Designing a minibinder against ubiquitin-conjugating enzyme E2 W

Target, ubiquitin-conjugating enzyme E2 W: AASKRLQKELLALQNDPPPGMTLNEKSVQNSITQWIVDMEGAPGTLYEGEKFQLLFKFSSRYPFDSPQVMFTGENIPVHPHVYNNGHICLSILTEDWSPALSVQSVCLSIISMLSSCKEKRRPPDNSFYVRTCNKNPKKTKWWYHGKQF

Starting binder: PPNATKEELRELYRLLDKIEAAIDAGDFDETMRSGKAAMAYLRKHLEYGQLPAEAERKIDRLARRVEEAVKEHERRVAQ

Predicted structure:
Amino acid sequence: AASKRLQKELLALQNDPPPGMTLNEKSVQNSITQWIVDMEGAPGTLYEGEKFQLLFKFSSRYPFDSPQVMFTGENIPVHPHVYNNGHICLSILTEDWSPALSVQSVCLSIISMLSSCKEKRRPPDNSFYVRTCNKNPKKTKWWYHGKQF
Amino acid sequence: PPNATKEELRELYRLLDKIEAAIDAGDFDETMRSGKAAMAYLRKHLEYGQLPAEAERKIDRLARRVEEAVKEHERRVAQ
């Protein structure tokens, strides 16, 4: 079930990628349940010309379970909803996830989140979060219902 | 964004002091509970850059102390 959904979304992303987003084909060849998506900041935003990588991991229950999504690699964007370890504070990755959403939906939401940024800053709780969080952002016991994007 | 108000800073310092007191008491459950409250307050009421440097340094110091407390607790539980 997850494999068929992922194959359908893979083809959709390859055929109609969001602007500035490119699926890393080699990553999918290694594992269909773990994708790297290369991303470039949109023109006219604080992130214009900056390049980032998103890591997606999918459980066997996807799309009923949300994907695990975080920034990875050497360039983690500085943003009020992005921790410096790459974890992302975005409601559709947690309580607002729906099986009607997709990898493409998540990518568009993340680019929208970055594009709306007025000032590059880390979350105010970054020091506490990164020192106490789980490697899987969905499992962090510090998961709070406070302000999210 | 505007600087944190005196009221916001007073509440933040109260929450941070609770963390420090819990760590000093060796009370792991209260350390985690008070840490969660401080993080929730920071996320809900404040933005990065609204805090004086002294407050940011205290947050960094306490975050390191919480991390150390978690590691010590995990060591004790593993025994």

All structures here are computed, so every effect on binding is a prediction rather than a measurement.

1. For L16→Y + L42→G, predicted binding deteriorates relative to the reference, meaning the best design so far (here, the starting binder). Both binder leucines, L16 in helix 1 and L42 in helix 2, lie against target F128, and L42 also meets target P124 and D125. The variant cannot be placed reliably on the target. Glycine removes a nonpolar side chain and tyrosine adds bulk, so either could spoil the fit around F128.

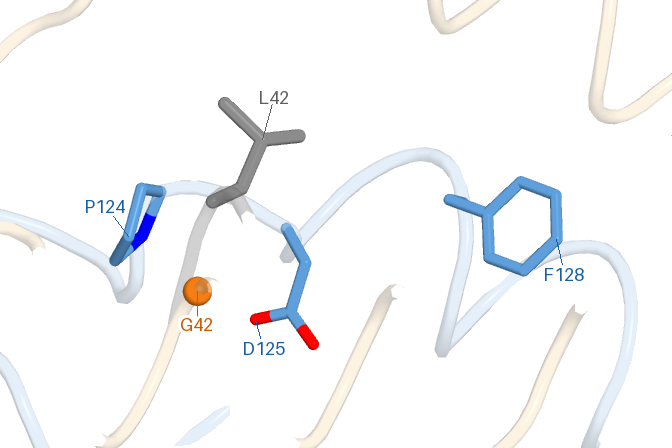
L42→G, with the old side chain in gray, the new residue in orange and target P124, D125 and F128 in blue. Here and below, any dashes link polar atoms that lie close in one sampled model; the text counts only contacts that most of the models share.

2. E74→K is expected to leave binding about as it is. Neither glutamate nor lysine makes steady contact with the target from this helix 3 position, which probably explains why reversing the charge matters little. The swap is not kept.

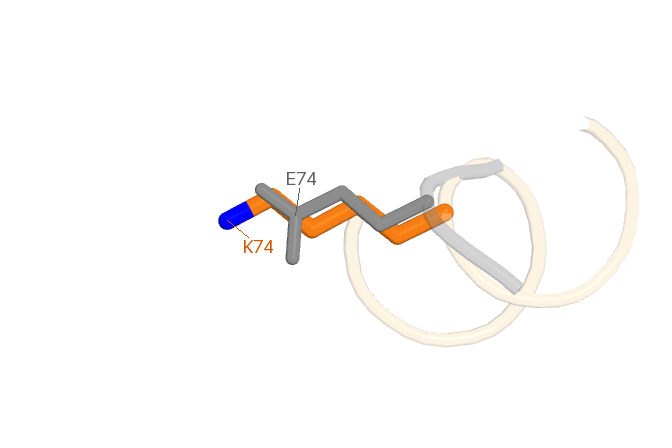
E74→K, with no target residue near enough to draw.

3. The R43→D variant looks, in the model, like a worse binder than the reference. Binder R43 in helix 2 rests against target D125, whereas the aspartate variant has no dependable binding position. Putting a negative charge beside another carboxylate plausibly causes repulsion, and arginine stays.

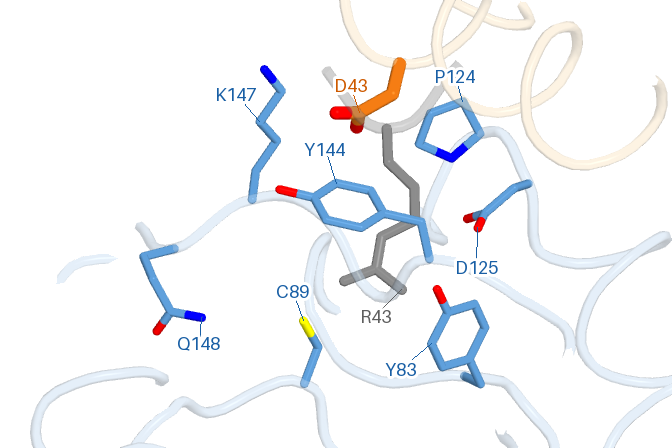
R43→D, with target residues including Y83, P124, D125 and K147.

4. With M39→Y in place, the binder is predicted to underperform the reference. From helix 2, binder M39 nestles among target D125, F128, Y129 and W142. With tyrosine, no convincing complex forms, perhaps because a rigid ring cannot follow a space that suits flexible methionine. M39 stays.

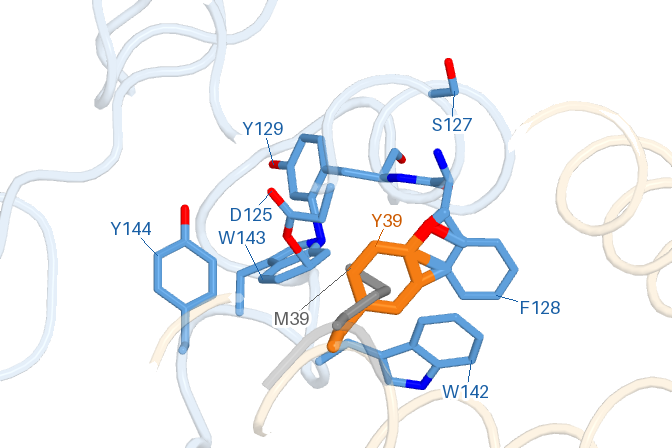
M39→Y, with target residues including D125, F128, Y129 and W142.

5. One would expect the Y48→L variant to bind about as tightly as the reference. Binder loop residue Y48 makes a backbone hydrogen bond to target R121 and lies along target R121 through P124. Leucine only grazes R121, and the binder shifts position. The contacts do not explain why this costs so little. Tyrosine stays.

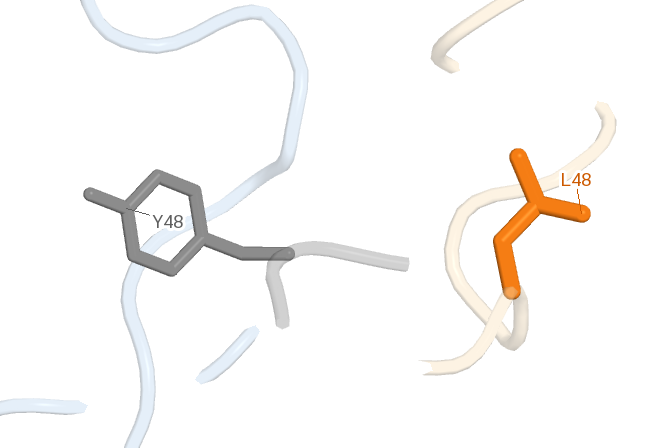
Y48→L, with the old binder laid onto the new pose and no target residue near enough to draw.

6. Computed binding for G35→I is essentially unaltered. Binder G35 in helix 2 just brushes target W142, while isoleucine reaches target T132. Elsewhere, binder R64 loses its packing against target R131, so gain and loss may cancel. The reference stands.

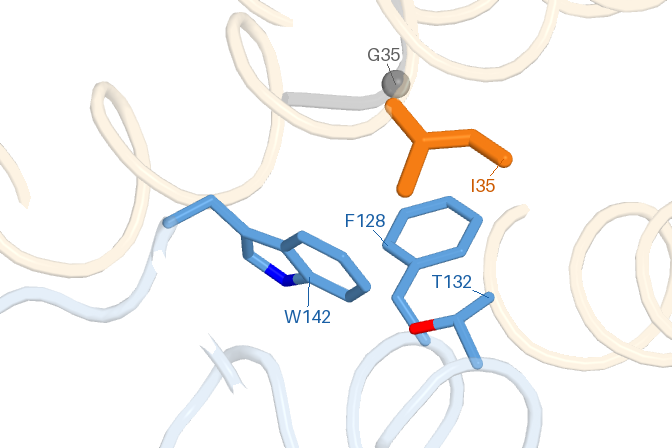
G35→I, with target F128, T132 and W142.

7. For K36→L, predicted binding improves relative to the reference. Lysine at this helix 2 position leans on target W142; leucine keeps that contact and adds target F149, although binder Y48 stops packing against target R121. A nonpolar side chain probably suits these aromatic neighbours better than a charged one. The swap is carried forward.

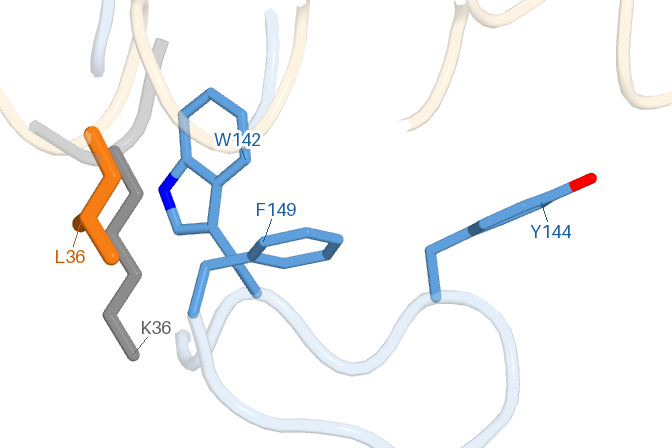
K36→L, with target W142, Y144 and F149.

8. E47→I + D60→Y is expected to weaken binding greatly. In the reference, binder loop residue E47 hydrogen-bonds to target H81, and binder D60 in helix 3 to target S127. The variant has no trustworthy placement. Isoleucine cannot make a side-chain hydrogen bond and tyrosine is much larger than aspartate, but their effects cannot be separated here. Both are dropped.

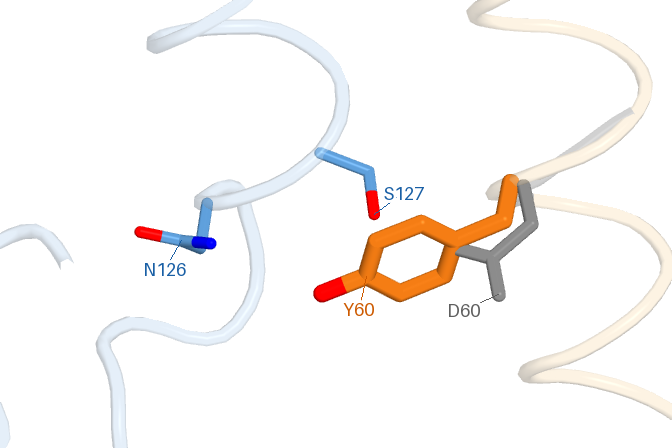
D60→Y, with the variant laid onto the earlier design's pose beside target N126 and S127.

9. The G49→S variant looks like a better binder than the reference in the prediction. This loop position keeps its backbone hydrogen bond to target R121, and binder E47 gains one to the same residue. Serine is less flexible than glycine, so it may steady the loop in a shape that suits R121. The swap joins K36→L in the reference.

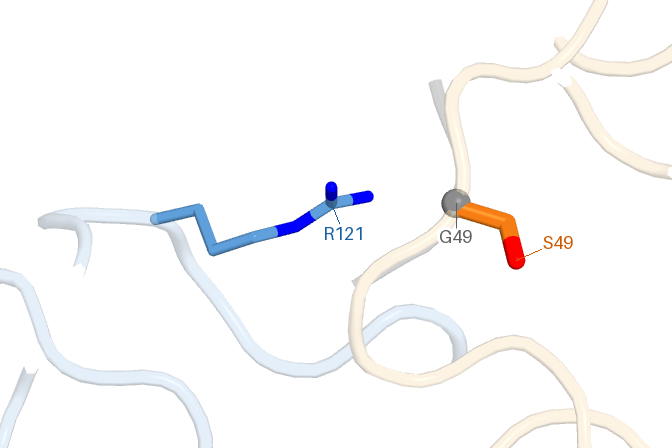
G49→S, with target R121.

10. With M39→I in place, the modelled binder falls far short of the reference. Isoleucine keeps target D125 and F128 and picks up W143, but loses Y129 and W142. Binder E47 also trades target P80 for P124 and loses its backbone bond to R121. The shorter, branched side chain seems to fit poorly, with effects reaching the loop. M39 is retained.

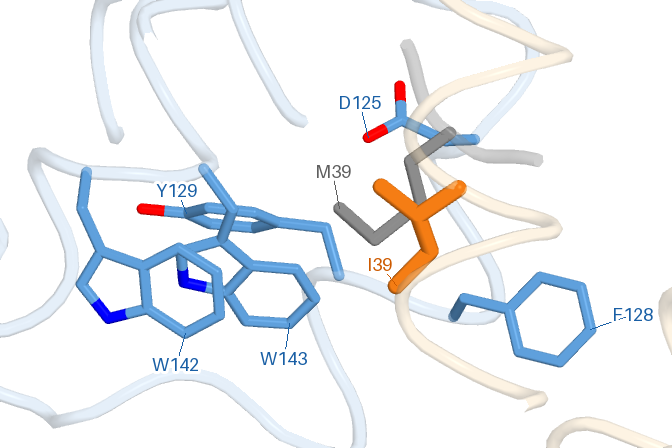
M39→I, with target D125, F128, Y129, W142 and W143.

11. One would expect the M39→L + D60→Y variant to bind far more weakly than the reference. It replaces both the methionine lodged among the target's aromatic rings and the aspartate bonded to target S127, and the resulting complex is too uncertain to interpret. Either swap could be responsible: other M39 replacements fare poorly alone, and D60→Y also appears in variant 8. Neither is kept.

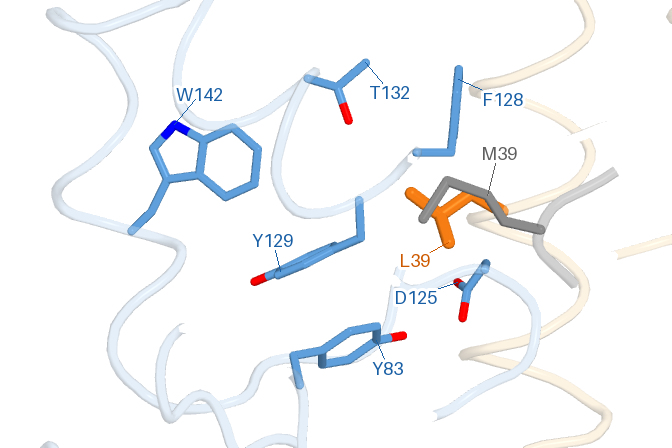
M39→L, with target residues including D125, F128, Y129 and W142.

12. The computed result for G35→M is tighter binding. Glycine has no steady target contact in this reference, whereas methionine reaches target F128 and T132. Isoleucine, tried on an earlier reference, reaches only T132, which suggests that length and flexibility matter more here than greasiness alone. M35 is carried forward.

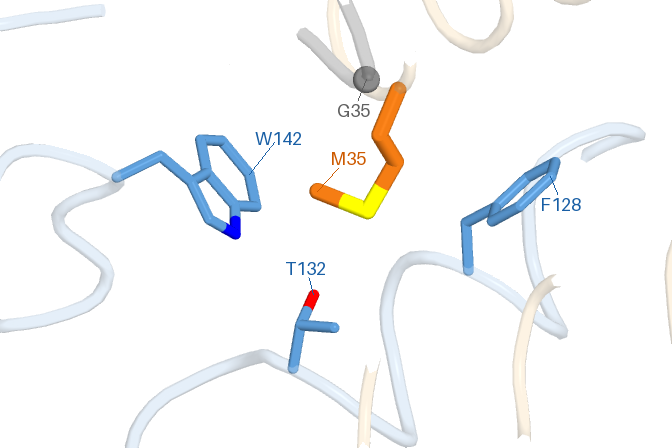
G35→M, with target F128, T132 and W142.

13. For R43→N + R64→M, predicted binding deteriorates sharply. In the reference, binder R43 forms a salt bridge with target D125, while binder R64 in helix 3 lies against target R131 despite their like charges. The variant finds no reliable position. Losing the salt bridge is a plausible cause, in line with R43→D, but R64→M may contribute. Both are discarded.

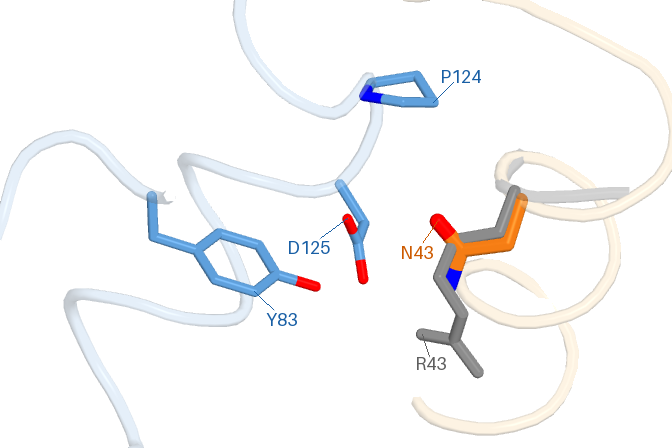
R43→N, with the variant laid onto the earlier design's pose beside target Y83, P124 and D125.

14. E74→K, now made on the updated reference, is expected to leave binding much the same. As before, neither side chain holds a lasting contact with the target, and the swap is not adopted.

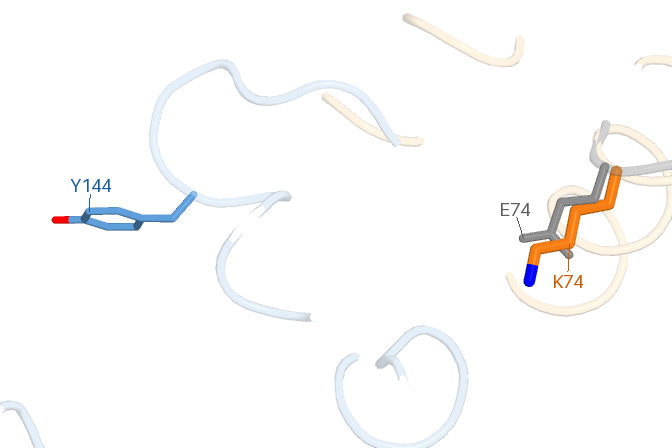
E74→K, with target Y144.

15. The E47→L + E74→K variant looks, as modelled, like a better binder than the reference. In the binder loop, leucine gives up glutamate's hydrogen bond to target H81 but keeps the contacts with target P80 and P124 and the backbone bond to R121. Binder K74 still has no steady partner. Since E74→K alone changes little on this same reference, E47→L is the likely source of the gain, perhaps because leucine better suits the nonpolar proline rings. Both are carried forward.

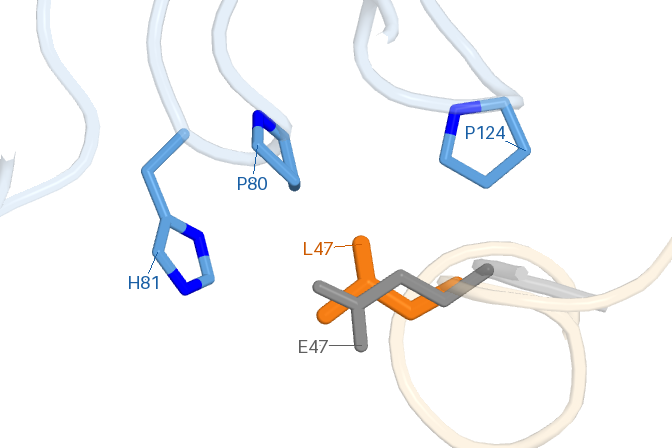
E47→L, with target P80, H81 and P124.

16. With I19→F in place, the binder is predicted to roughly match the reference. Either side chain meets target F128 from helix 1. Binder L47 gains contact with target H81 and binder V66 with target T132, while binder R64 loses its packing against target R131. The ring appears tolerated without a net benefit, so I19 stays.

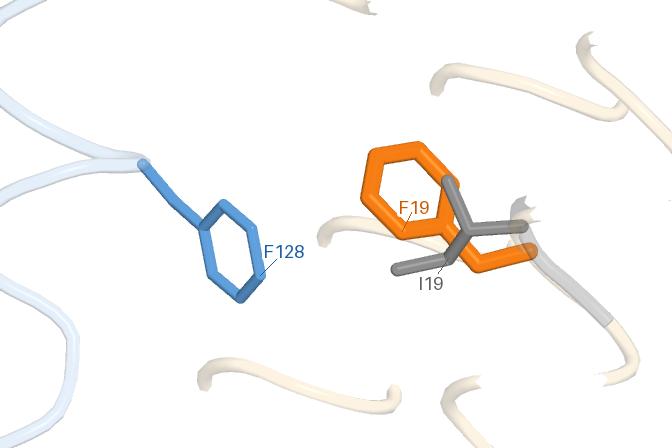
I19→F, with target F128.

17. One would expect the R64→K variant to bind about as tightly as the reference. Lysine still lies against target R131, without arginine's close approach of like charges. That repulsion may be minor, or keeping a positive charge may limit the relief. R64 stays.

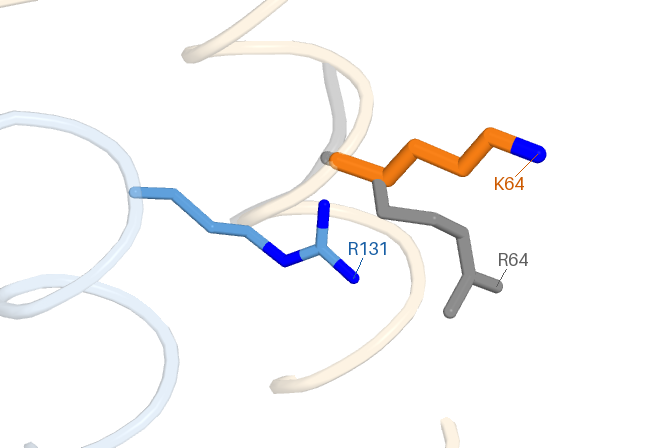
R64→K, with target R131.

The best design carries G35→M + K36→L + E47→L + G49→S + E74→K: PPNATKEELRELYRLLDKIEAAIDAGDFDETMRSMLAAMAYLRKHLLYSQLPAEAERKIDRLARRVEEAVKEHKRRVAQ

It is predicted to bind far better than the starting binder, and its interface is modelled with confidence.

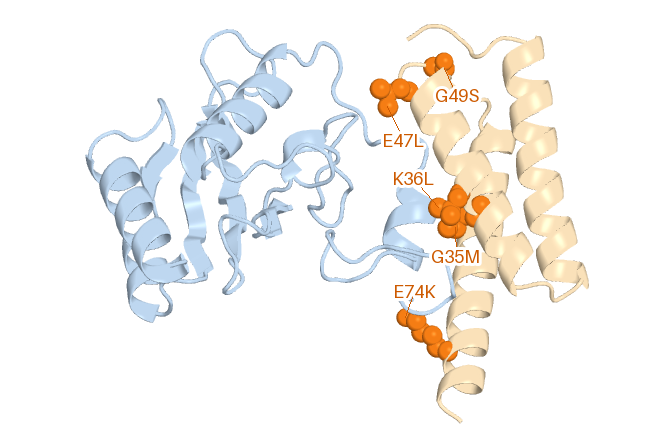
The final complex, with the target in pale blue, the binder in pale orange and side chains that differ from the start as orange spheres.

The predictions favor a binder that surrounds target F128 with nonpolar side chains, here L16, I19, M35, M39, L42, I59, L62 and A63. Long, flexible methionine is the best residue tried at binder positions 35 and 39. Leucine is preferred to lysine at 36, although its aromatic contacts do not persist in the final model. In the binder loop, the predictions favor leucine at 47 beside target P80 and P124, and serine at 49, with positions 47 to 49 making backbone hydrogen bonds to target R121.

Around this core, the favored design keeps salt bridges from binder R43 to target D125 and from binder E67 to target R131, plus a hydrogen bond from binder D60 to target S127. Of these three binder positions, only 43 is tested alone. The predictions argue against branched or aromatic residues at 39 and an acid at 43. Less certainly, since those swaps come in pairs, they discourage glycine at 42 and tyrosine at 16 or 60. The charge at 74 appears to matter little.